The target is the fibronectin type-III domain of the human tyrosine-protein kinase receptor Tie-1.

Target sequence: PPVPLAAPRLLTKQSRQLVVSPLVSFSGDGPISTVRLHYRPQDSTMDWSTIVVDPSENVTLMNLRPKTGYSVRVQLSRPGEGGEGAWGPPTLMTTDCPEP

Starting minibinder sequence: SSFKKLSEKEQIREVNRIFKAMDKIVEEAEKEGMSIDEIADKYAKRFSKKFKNYKGVRYDKNVFKNAIKNAKEARKEQ

Predicted complex (target, then binder):
Amino acid sequence: PPVPLAAPRLLTKQSRQLVVSPLVSFSGDGPISTVRLHYRPQDSTMDWSTIVVDPSENVTLMNLRPKTGYSVRVQLSRPGEGGEGAWGPPTLMTTDCPEP
Amino acid sequence: SSFKKLSEKEQIREVNRIFKAMDKIVEEAEKEGMSIDEIADKYAKRFSKKFKNYKGVRYDKNVFKNAIKNAKEARKEQ
Repeated sequence: PPVPLAAPRLLTKQSRQLVVSPLVSFSGDGPISTVRLHYRPQDSTMDWSTIVVDPSENVTLMNLRPKTGYSVRVQLSRPGEGGEGAWGPPTLMTTDCPEP
Repeated sequence: SSFKKLSEKEQIREVNRIFKAMDKIVEEAEKEGMSIDEIADKYAKRFSKKFKNYKGVRYDKNVFKNAIKNAKEARKEQ
């Protein structure tokens, strides 16, 4: 199964949105068929939110809290049963301050 | 109901529309006395079901549940 070697990359931030590039370098066998992306506020008791996307797609995390650090990580999967890999390292992505 | 493949731009537009509707839904449900947990449970199930059949992009119910809670918190901080 694929093992992510990096955290996902932040492309754009706004006060309540983050645009993220989910595919990261990995060790192990490919090809990668799907990516699962987890996110939640860094010091939150909220359950992880999960989005499942194709590896070629950017992901927009919507309706977030402003001025809030989010922990974000990905899991890569190969096609077929048993293709899910381990979760990769998280990174902190912070939304902008509220708009006036 | 038929299955439909959306482009990335169309998916973003549709998700934005739904999250914008969540802010309004929370406002009106609070006026009617619903707790935020009741609102989140009701609408997270509905929205998760709506997106279950789209290929290539799936949102778990926590995406919608947390978005609803975030909408309430964002209004307090404005």

All structures and outcomes here are computed predictions, with designs compared by a score rather than by experiment.

## Mutant 1

Problem: What follows from mutating the binder's Glu8 to Arg and Ile12 to Thr in helix 1, and Ile68 to Lys in helix 3?

Solution: The mutant is far inferior by the score, so the starting design remains the incumbent. Glu8 and Ile12 only graze target Asn58 and Thr60, and Ile68 has no steady partner. The mutant cannot be placed reliably, which these slight contacts do not explain.

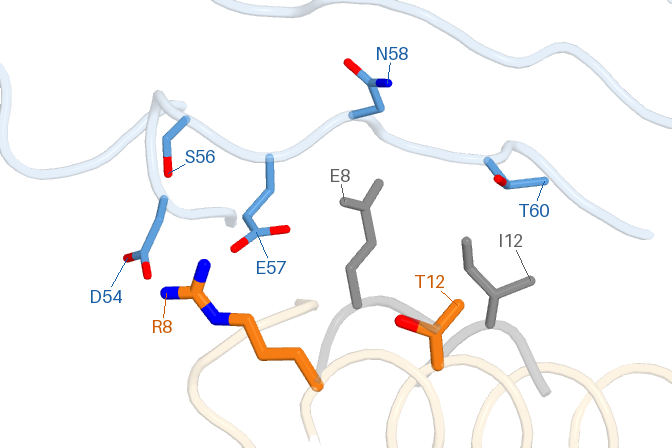
Glu8 to Arg and Ile12 to Thr, overlaid on the earlier pose near target Asn58 and Thr60, with old side chains gray, new ones orange and target residues blue. Here and below, any dashes link polar atoms that lie close in one sampled model; a bond that most other predictions lack is treated as absent in the text.

## Mutant 2

Problem: How does Ala74 to Ile, in binder helix 3, fare?

Solution: It is expected to enhance affinity and is carried forward. Alanine hardly reaches target Arg16, whereas isoleucine rests against both Arg16 and Pro66, probably burying more nonpolar surface.

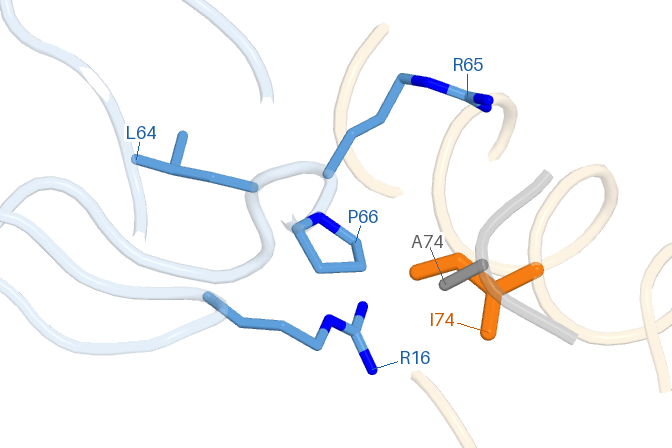
Ala74 to Ile, beside target Arg16 and Pro66.

## Mutant 3

Problem: What does Asn62 to Asp do in binder helix 3?

Solution: The modelled interaction gets much weaker, and the incumbent stays. Asn62 hydrogen-bonds to the backbone of target Trp48 and, through its own backbone, to target Ser49. With aspartate, no dependable pose emerges. The shape barely changes, so repulsion from nearby target Asp47 is a plausible cause.

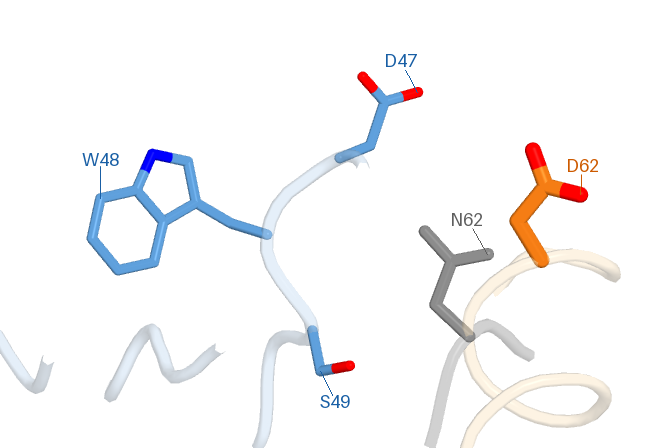
Asn62 to Asp, beside target Asp47, Trp48 and Ser49.

## Mutant 4

Problem: What if Asn62 to Asp comes with Val57 to Gln and Arg58 to Val, in the binder loop before helix 3?

Solution: Predicted affinity falls sharply, and nothing is kept. In the incumbent, Val57 brushes target Val52, and Arg58 pairs backbones with it. The mutant has no reliable pose, but Asp62 alone does that, so the loop mutations cannot be judged.

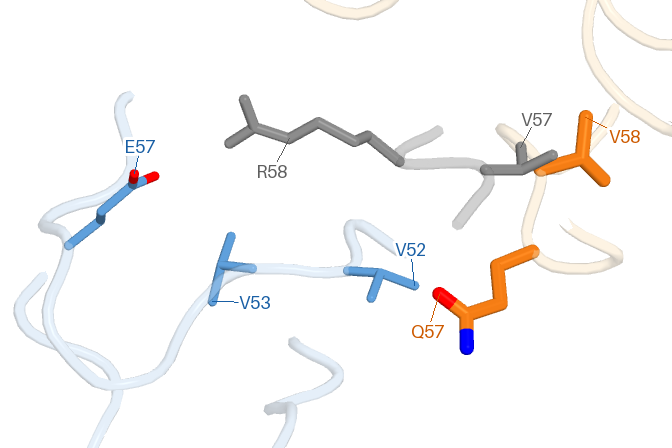
Arg58 to Val and Val57 to Gln, overlaid on the earlier pose near target Val52 and Val53.

## Mutant 5

Problem: How does the binder respond to Asp23 to Glu in helix 1, with Lys69 to Phe and Asn70 to Phe in helix 3?

Solution: The mutant is inferior by the score and is dropped. Both phenylalanines pack against target Met46, and Phe70 also meets target Pro41, Leu64 and Arg65. However, binder positions 23 and 77 lose their salt bridges to target Arg16 and Arg65, and positions 19 and 70 their hydrogen bonds to target Asn63. The added packing apparently cannot repay these losses.

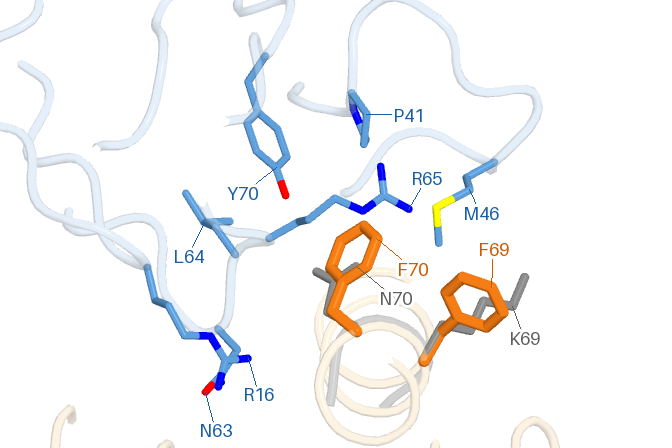
Asn70 to Phe and Lys69 to Phe, near target Met46, Asn63 and Arg65.

## Mutant 6

Problem: What comes of Asn16 to Asp and Phe19 to Asn in binder helix 1, plus Val63 to Ala in helix 3?

Solution: The modelled interaction gets stronger, and all three are kept. Phe19 lies against target Met62 and bonds through its backbone to target Asn63. Asn19 instead hydrogen-bonds to the Asn63 side chain and the backbones of target Arg16 and Asn63, suggesting that an amide, both donor and acceptor, suits these loops.

Binder Asp16 grazes target Gln17, Ala63 still touches target Ser49, and helix 1 gains contacts with target Thr12, Gln14 and Gln17, although binder Asn62 loses its hydrogen bonds. No single mutation can take the credit.

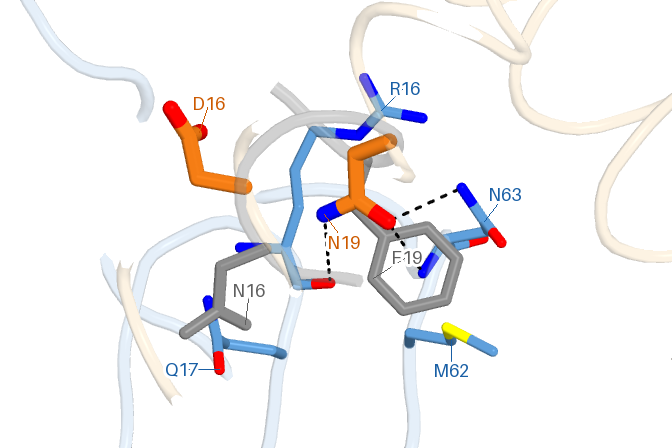
Phe19 to Asn and Asn16 to Asp, with the old binder overlaid on the new pose, near target Arg16, Gln17 and Asn63.

## Mutant 7

Problem: What does Arg58 to Val do alone in the binder loop?

Solution: The score is essentially unchanged, and arginine stays. Valine gives up packing against target Val52 but retains the backbone hydrogen bond to it, which seems to matter more than the side chain.

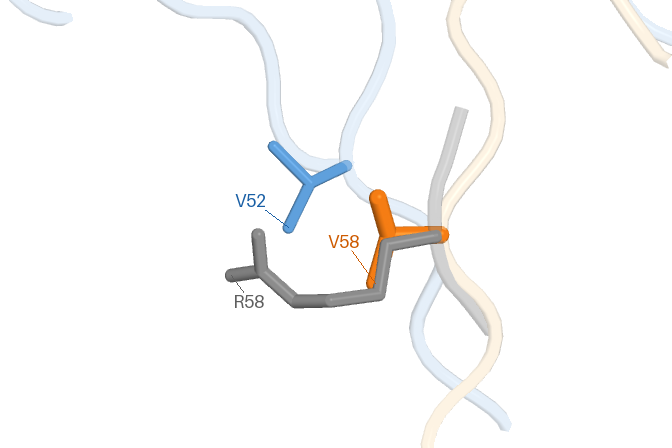
Arg58 to Val, beside target Val52.

## Mutant 8

Problem: How do Val15 to Ile in binder helix 1, and Ala63 to Ser and Ala67 to Phe in helix 3, perform?

Solution: They are expected to reduce affinity greatly and are discarded. Ile15 keeps valine's partners, Ser63 trades packing against target Ser49 for a bond to the target Thr50 backbone, and Phe67 reaches target Met62 as well as Asn63. Meanwhile, binder Ile12 stops packing against target Gln17, and Asn19 loses its bond to target Arg16. Extra bulk may be displacing helix 1.

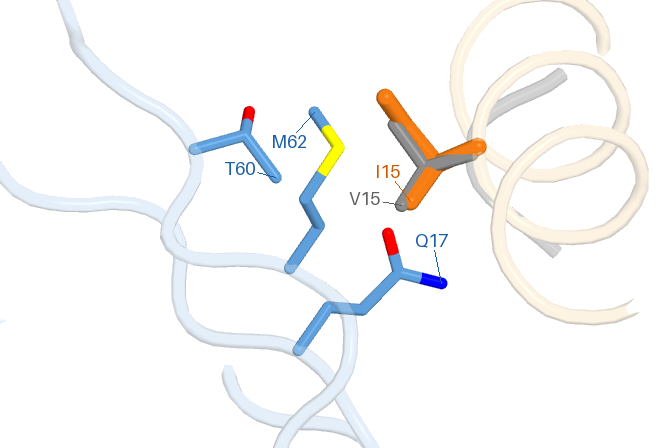
Val15 to Ile, among target Gln17, Thr60 and Met62.

## Mutant 9

Problem: What is the effect of Ile12 to Val in binder helix 1?

Solution: Predicted affinity holds steady, and the incumbent stands. Both residues pack against target Gln14 and Gln17 and bond to the latter through their backbone, so the extra carbon looks dispensable.

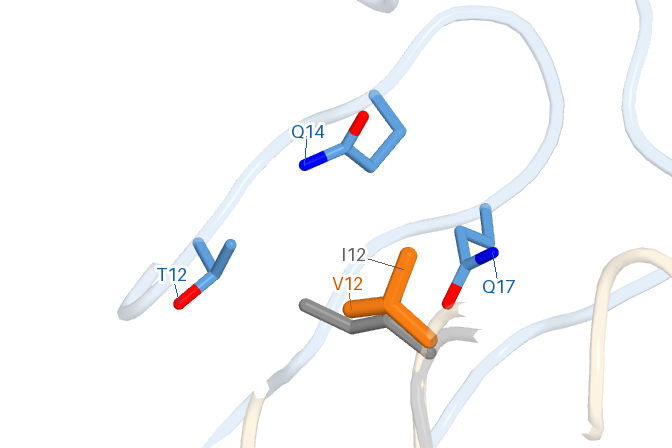
Ile12 to Val, near target Thr12, Gln14 and Gln17.

## Mutant 10

Problem: What about Phe3 to Leu, in the binder's opening loop?

Solution: The modelled interaction is about as strong as before, and Phe3 remains. Neither side chain makes lasting contact with the target.

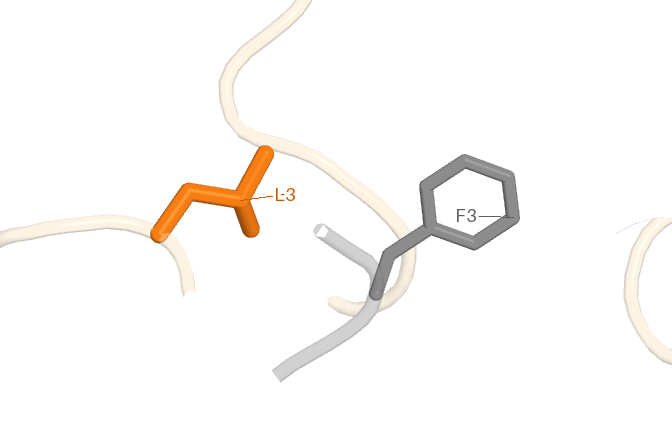
Phe3 to Leu, with the old binder overlaid on the new pose and no target residue nearby.

## Mutant 11

Problem: Where do Asn19 to Ala in helix 1, Val57 to Ile in the loop and Ala67 to His in helix 3 leave the binder?

Solution: It is far inferior by the score, so none is adopted. His67 adds hydrogen bonds to target Met62 and Asn63, but Ala19 forfeits asparagine's bonds, and position 57 loses its packing against target Ile51. Losing the Asn19 network is a likely contributor, though it is not tested alone.

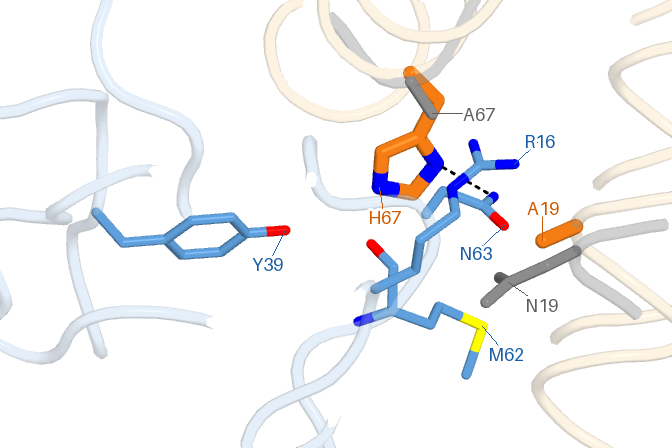
Asn19 to Ala and Ala67 to His, near target Arg16, Met62 and Asn63.

## Mutant 12

Problem: What results from Val57 to Gln in the binder loop, with Asn62 to Gln and Glu77 to Asn in helix 3?

Solution: This mutant is superior by the score and becomes the incumbent. Where valine packs only against target Ile51, Gln57 also reaches target Val53, Val59 and Thr60, bonding to the Thr60 backbone. Its length and polar tip appear to suit these strands, although its share of the gain is not isolated. Gln62 still touches target Asp47, while Asn77 gives up the salt bridge to target Arg65.

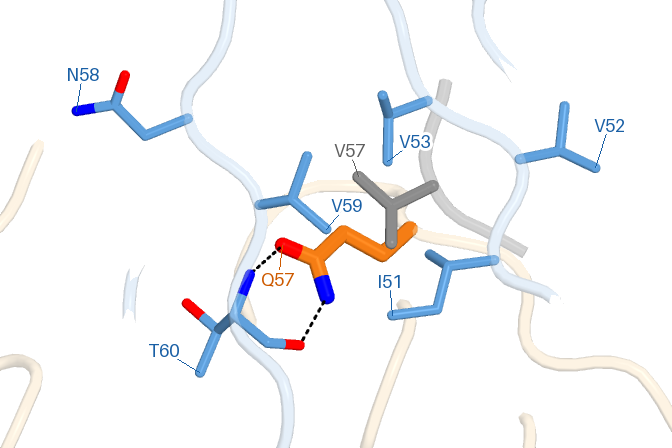
Val57 to Gln, among target Ile51, Val53, Val59 and Thr60.

## Mutant 13

Problem: How do Lys55 to Thr in binder helix 2, and Tyr59 to Phe and Asp60 to Leu in the loop, fare?

Solution: The modelled interaction weakens greatly, and the incumbent stays. Leu60 loses aspartate's hydrogen bonds to target Thr50, including the backbone pairing. Phe59, lacking a hydroxyl, loses the bond to the target Thr60 backbone, and Thr55 makes no steady contact. The pose shifts, suggesting that these polar bonds hold the loop in register.

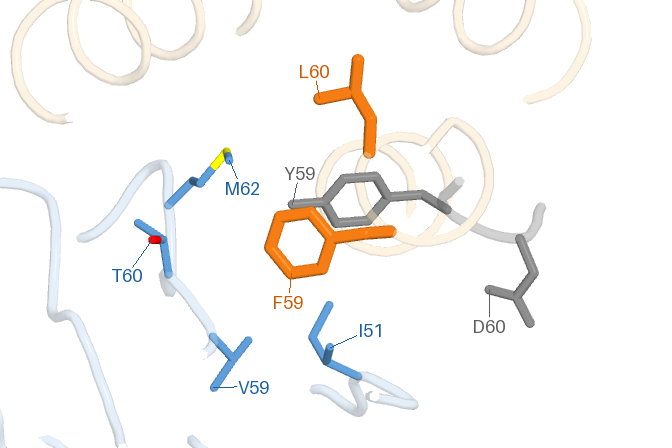
Tyr59 to Phe and Asp60 to Leu, with the old binder overlaid on the new pose, near target Ile51, Thr60 and Met62.

## Mutant 14

Problem: What happens with Phe51 to Ala and Lys55 to Leu in binder helix 2?

Solution: The pair is expected to enhance affinity and is carried forward. Lys55 only skims target Asn58 and Thr60, whereas Leu55 packs against target Met62, a contact that binder position 51 gives up. Leucine may cover this nonpolar side chain better, but the two mutations cannot be separated.

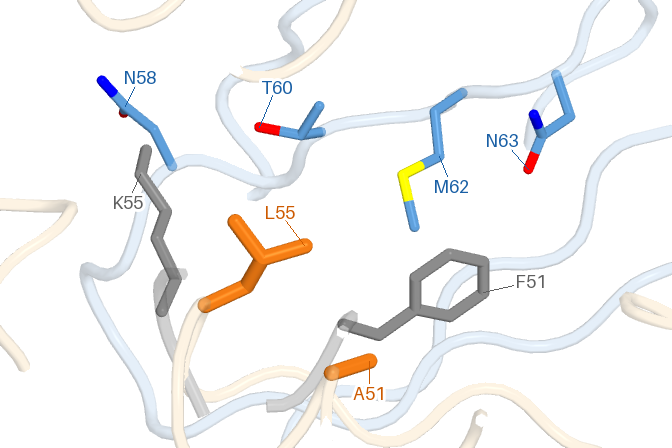
Lys55 to Leu and Phe51 to Ala, near target Thr60 and Met62.

## Mutant 15

Problem: What does Glu38 to Gln do in binder helix 2?

Solution: The mutant is level by the score and is not kept. Neither residue holds a target contact, and the packing gained elsewhere brings no evident benefit.

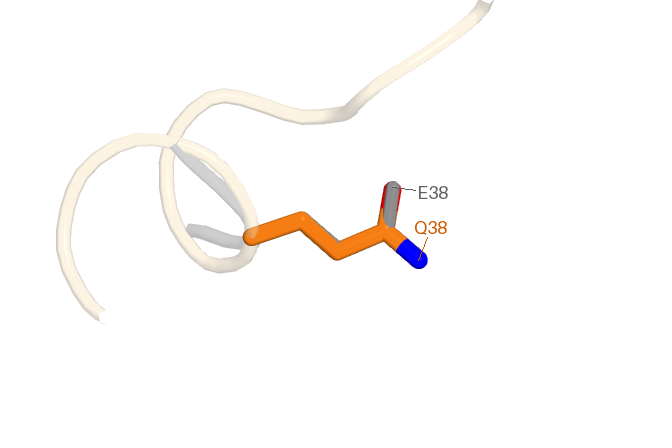
Glu38 to Gln, with no target residue close enough to draw.

## Mutant 16

Problem: What follows from Gln57 to Val in the binder loop, with Gln62 to Asn and Ile74 to Ala in helix 3?

Solution: These reversions are expected to reduce affinity and are dropped. Val57 retains only target Ile51, Ala74 loses target Pro66, and binder Asn19 loses a bond to target Asn63. Position 62 touches target Asp47 either way, so the shorter side chains at 57 and 74 are the likelier causes.

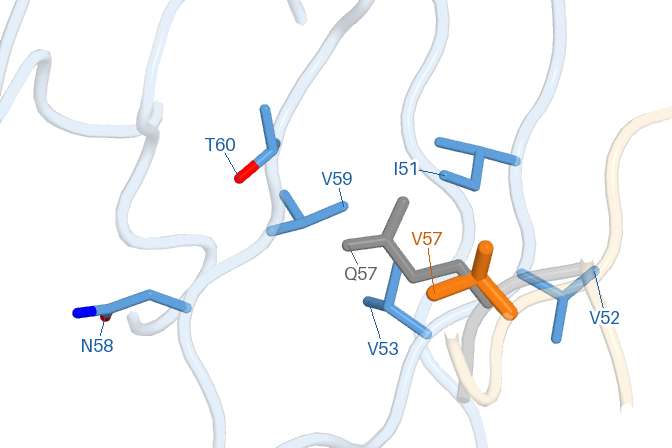
Gln57 to Val, among target Ile51, Val53, Val59 and Thr60.

## Mutant 17

Problem: How does the binder loop take Gly56 to Trp, Arg58 to Met and Asp60 to Tyr?

Solution: By the score the mutant is far inferior, and the incumbent stands. The original residues skim target Val53 and pair backbones with target Val52 and Thr50, but the mutant finds no trustworthy placement. Large rings may obstruct that pairing, and the Asp60 side chain is again missing.

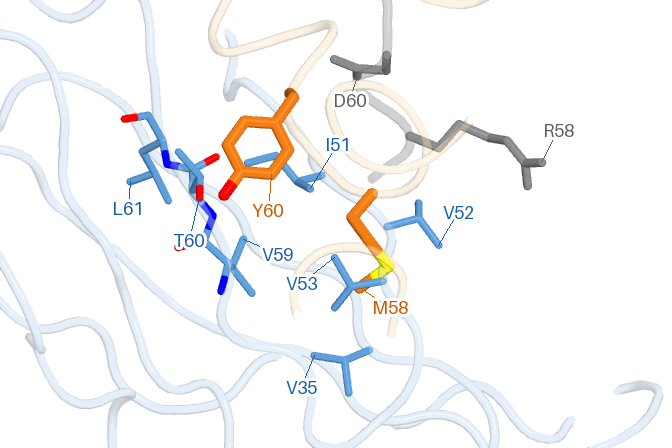
Asp60 to Tyr and Arg58 to Met, overlaid on the earlier pose near target Ile51, Val52 and Val53.

## Mutant 18

Problem: What comes of the binder mutations Leu55 to Phe in helix 2, Tyr59 to Arg in the loop and Ala67 to Leu in helix 3?

Solution: The modelled interaction gets weaker, and none is kept. Phe55 and Leu67 retain their partners. Arg59 still bonds to the target Thr60 backbone but loses tyrosine's contact with target Met62. Binder Ile18 also leaves that methionine, and Gln57 stops packing against target Val59 and Thr60. Poorer coverage of this patch may explain the decline.

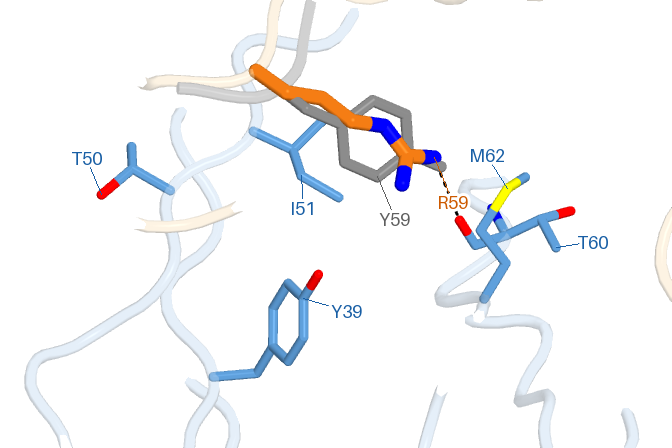
Tyr59 to Arg, near target Ile51, Thr60 and Met62.

## What the predictions favor

The best design is mutant 14, far superior to the start by the score and with a confidently predicted interface. It carries Asn16 to Asp, Phe19 to Asn, Phe51 to Ala, Lys55 to Leu, Val57 to Gln, Asn62 to Gln, Val63 to Ala, Ala74 to Ile and Glu77 to Asn.

Final sequence: SSFKKLSEKEQIREVDRINKAMDKIVEEAEKEGMSIDEIADKYAKRFSKKAKNYLGQRYDKQAFKNAIKNAKEIRKNQ

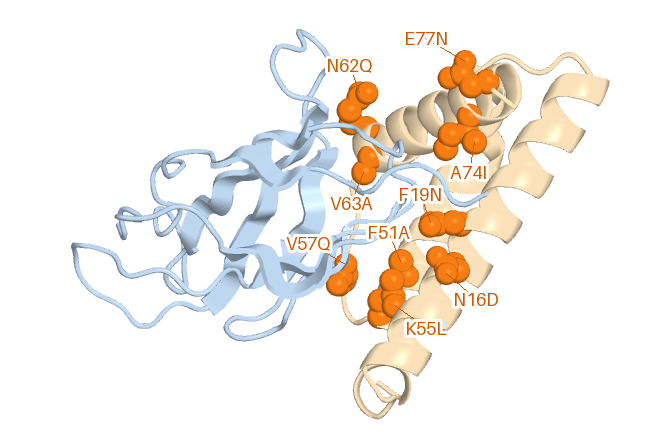
The final complex, with the target pale blue, the binder pale orange and side chains that differ from the start as orange spheres.

The predictions favor a binder loop whose backbone, at positions 58 and 60, pairs with target Val52 and Thr50. Binder Asp60 adds hydrogen bonds there, while Gln57 and Tyr59 combine packing against target Ile51 with bonds to the target Thr60 backbone. Nonpolar side chains at binder positions 15, 18 and 55 cover target Met62. Amides at binder positions 19 and 70 engage target Asn63, Asp23 pairs with target Arg16, and Ile74, the only gain shown in isolation, reaches target Pro66.

Binder positions 3, 12, 38 and 58 tolerate the substitutions tried. The clearest thing to avoid is aspartate at binder position 62, where neutral amides fit. On the less certain evidence of combined mutations, the predictions also disfavor bulky residues at binder position 67 and the removal of hydrogen-bonding side chains at 19, 59, 60 and 70.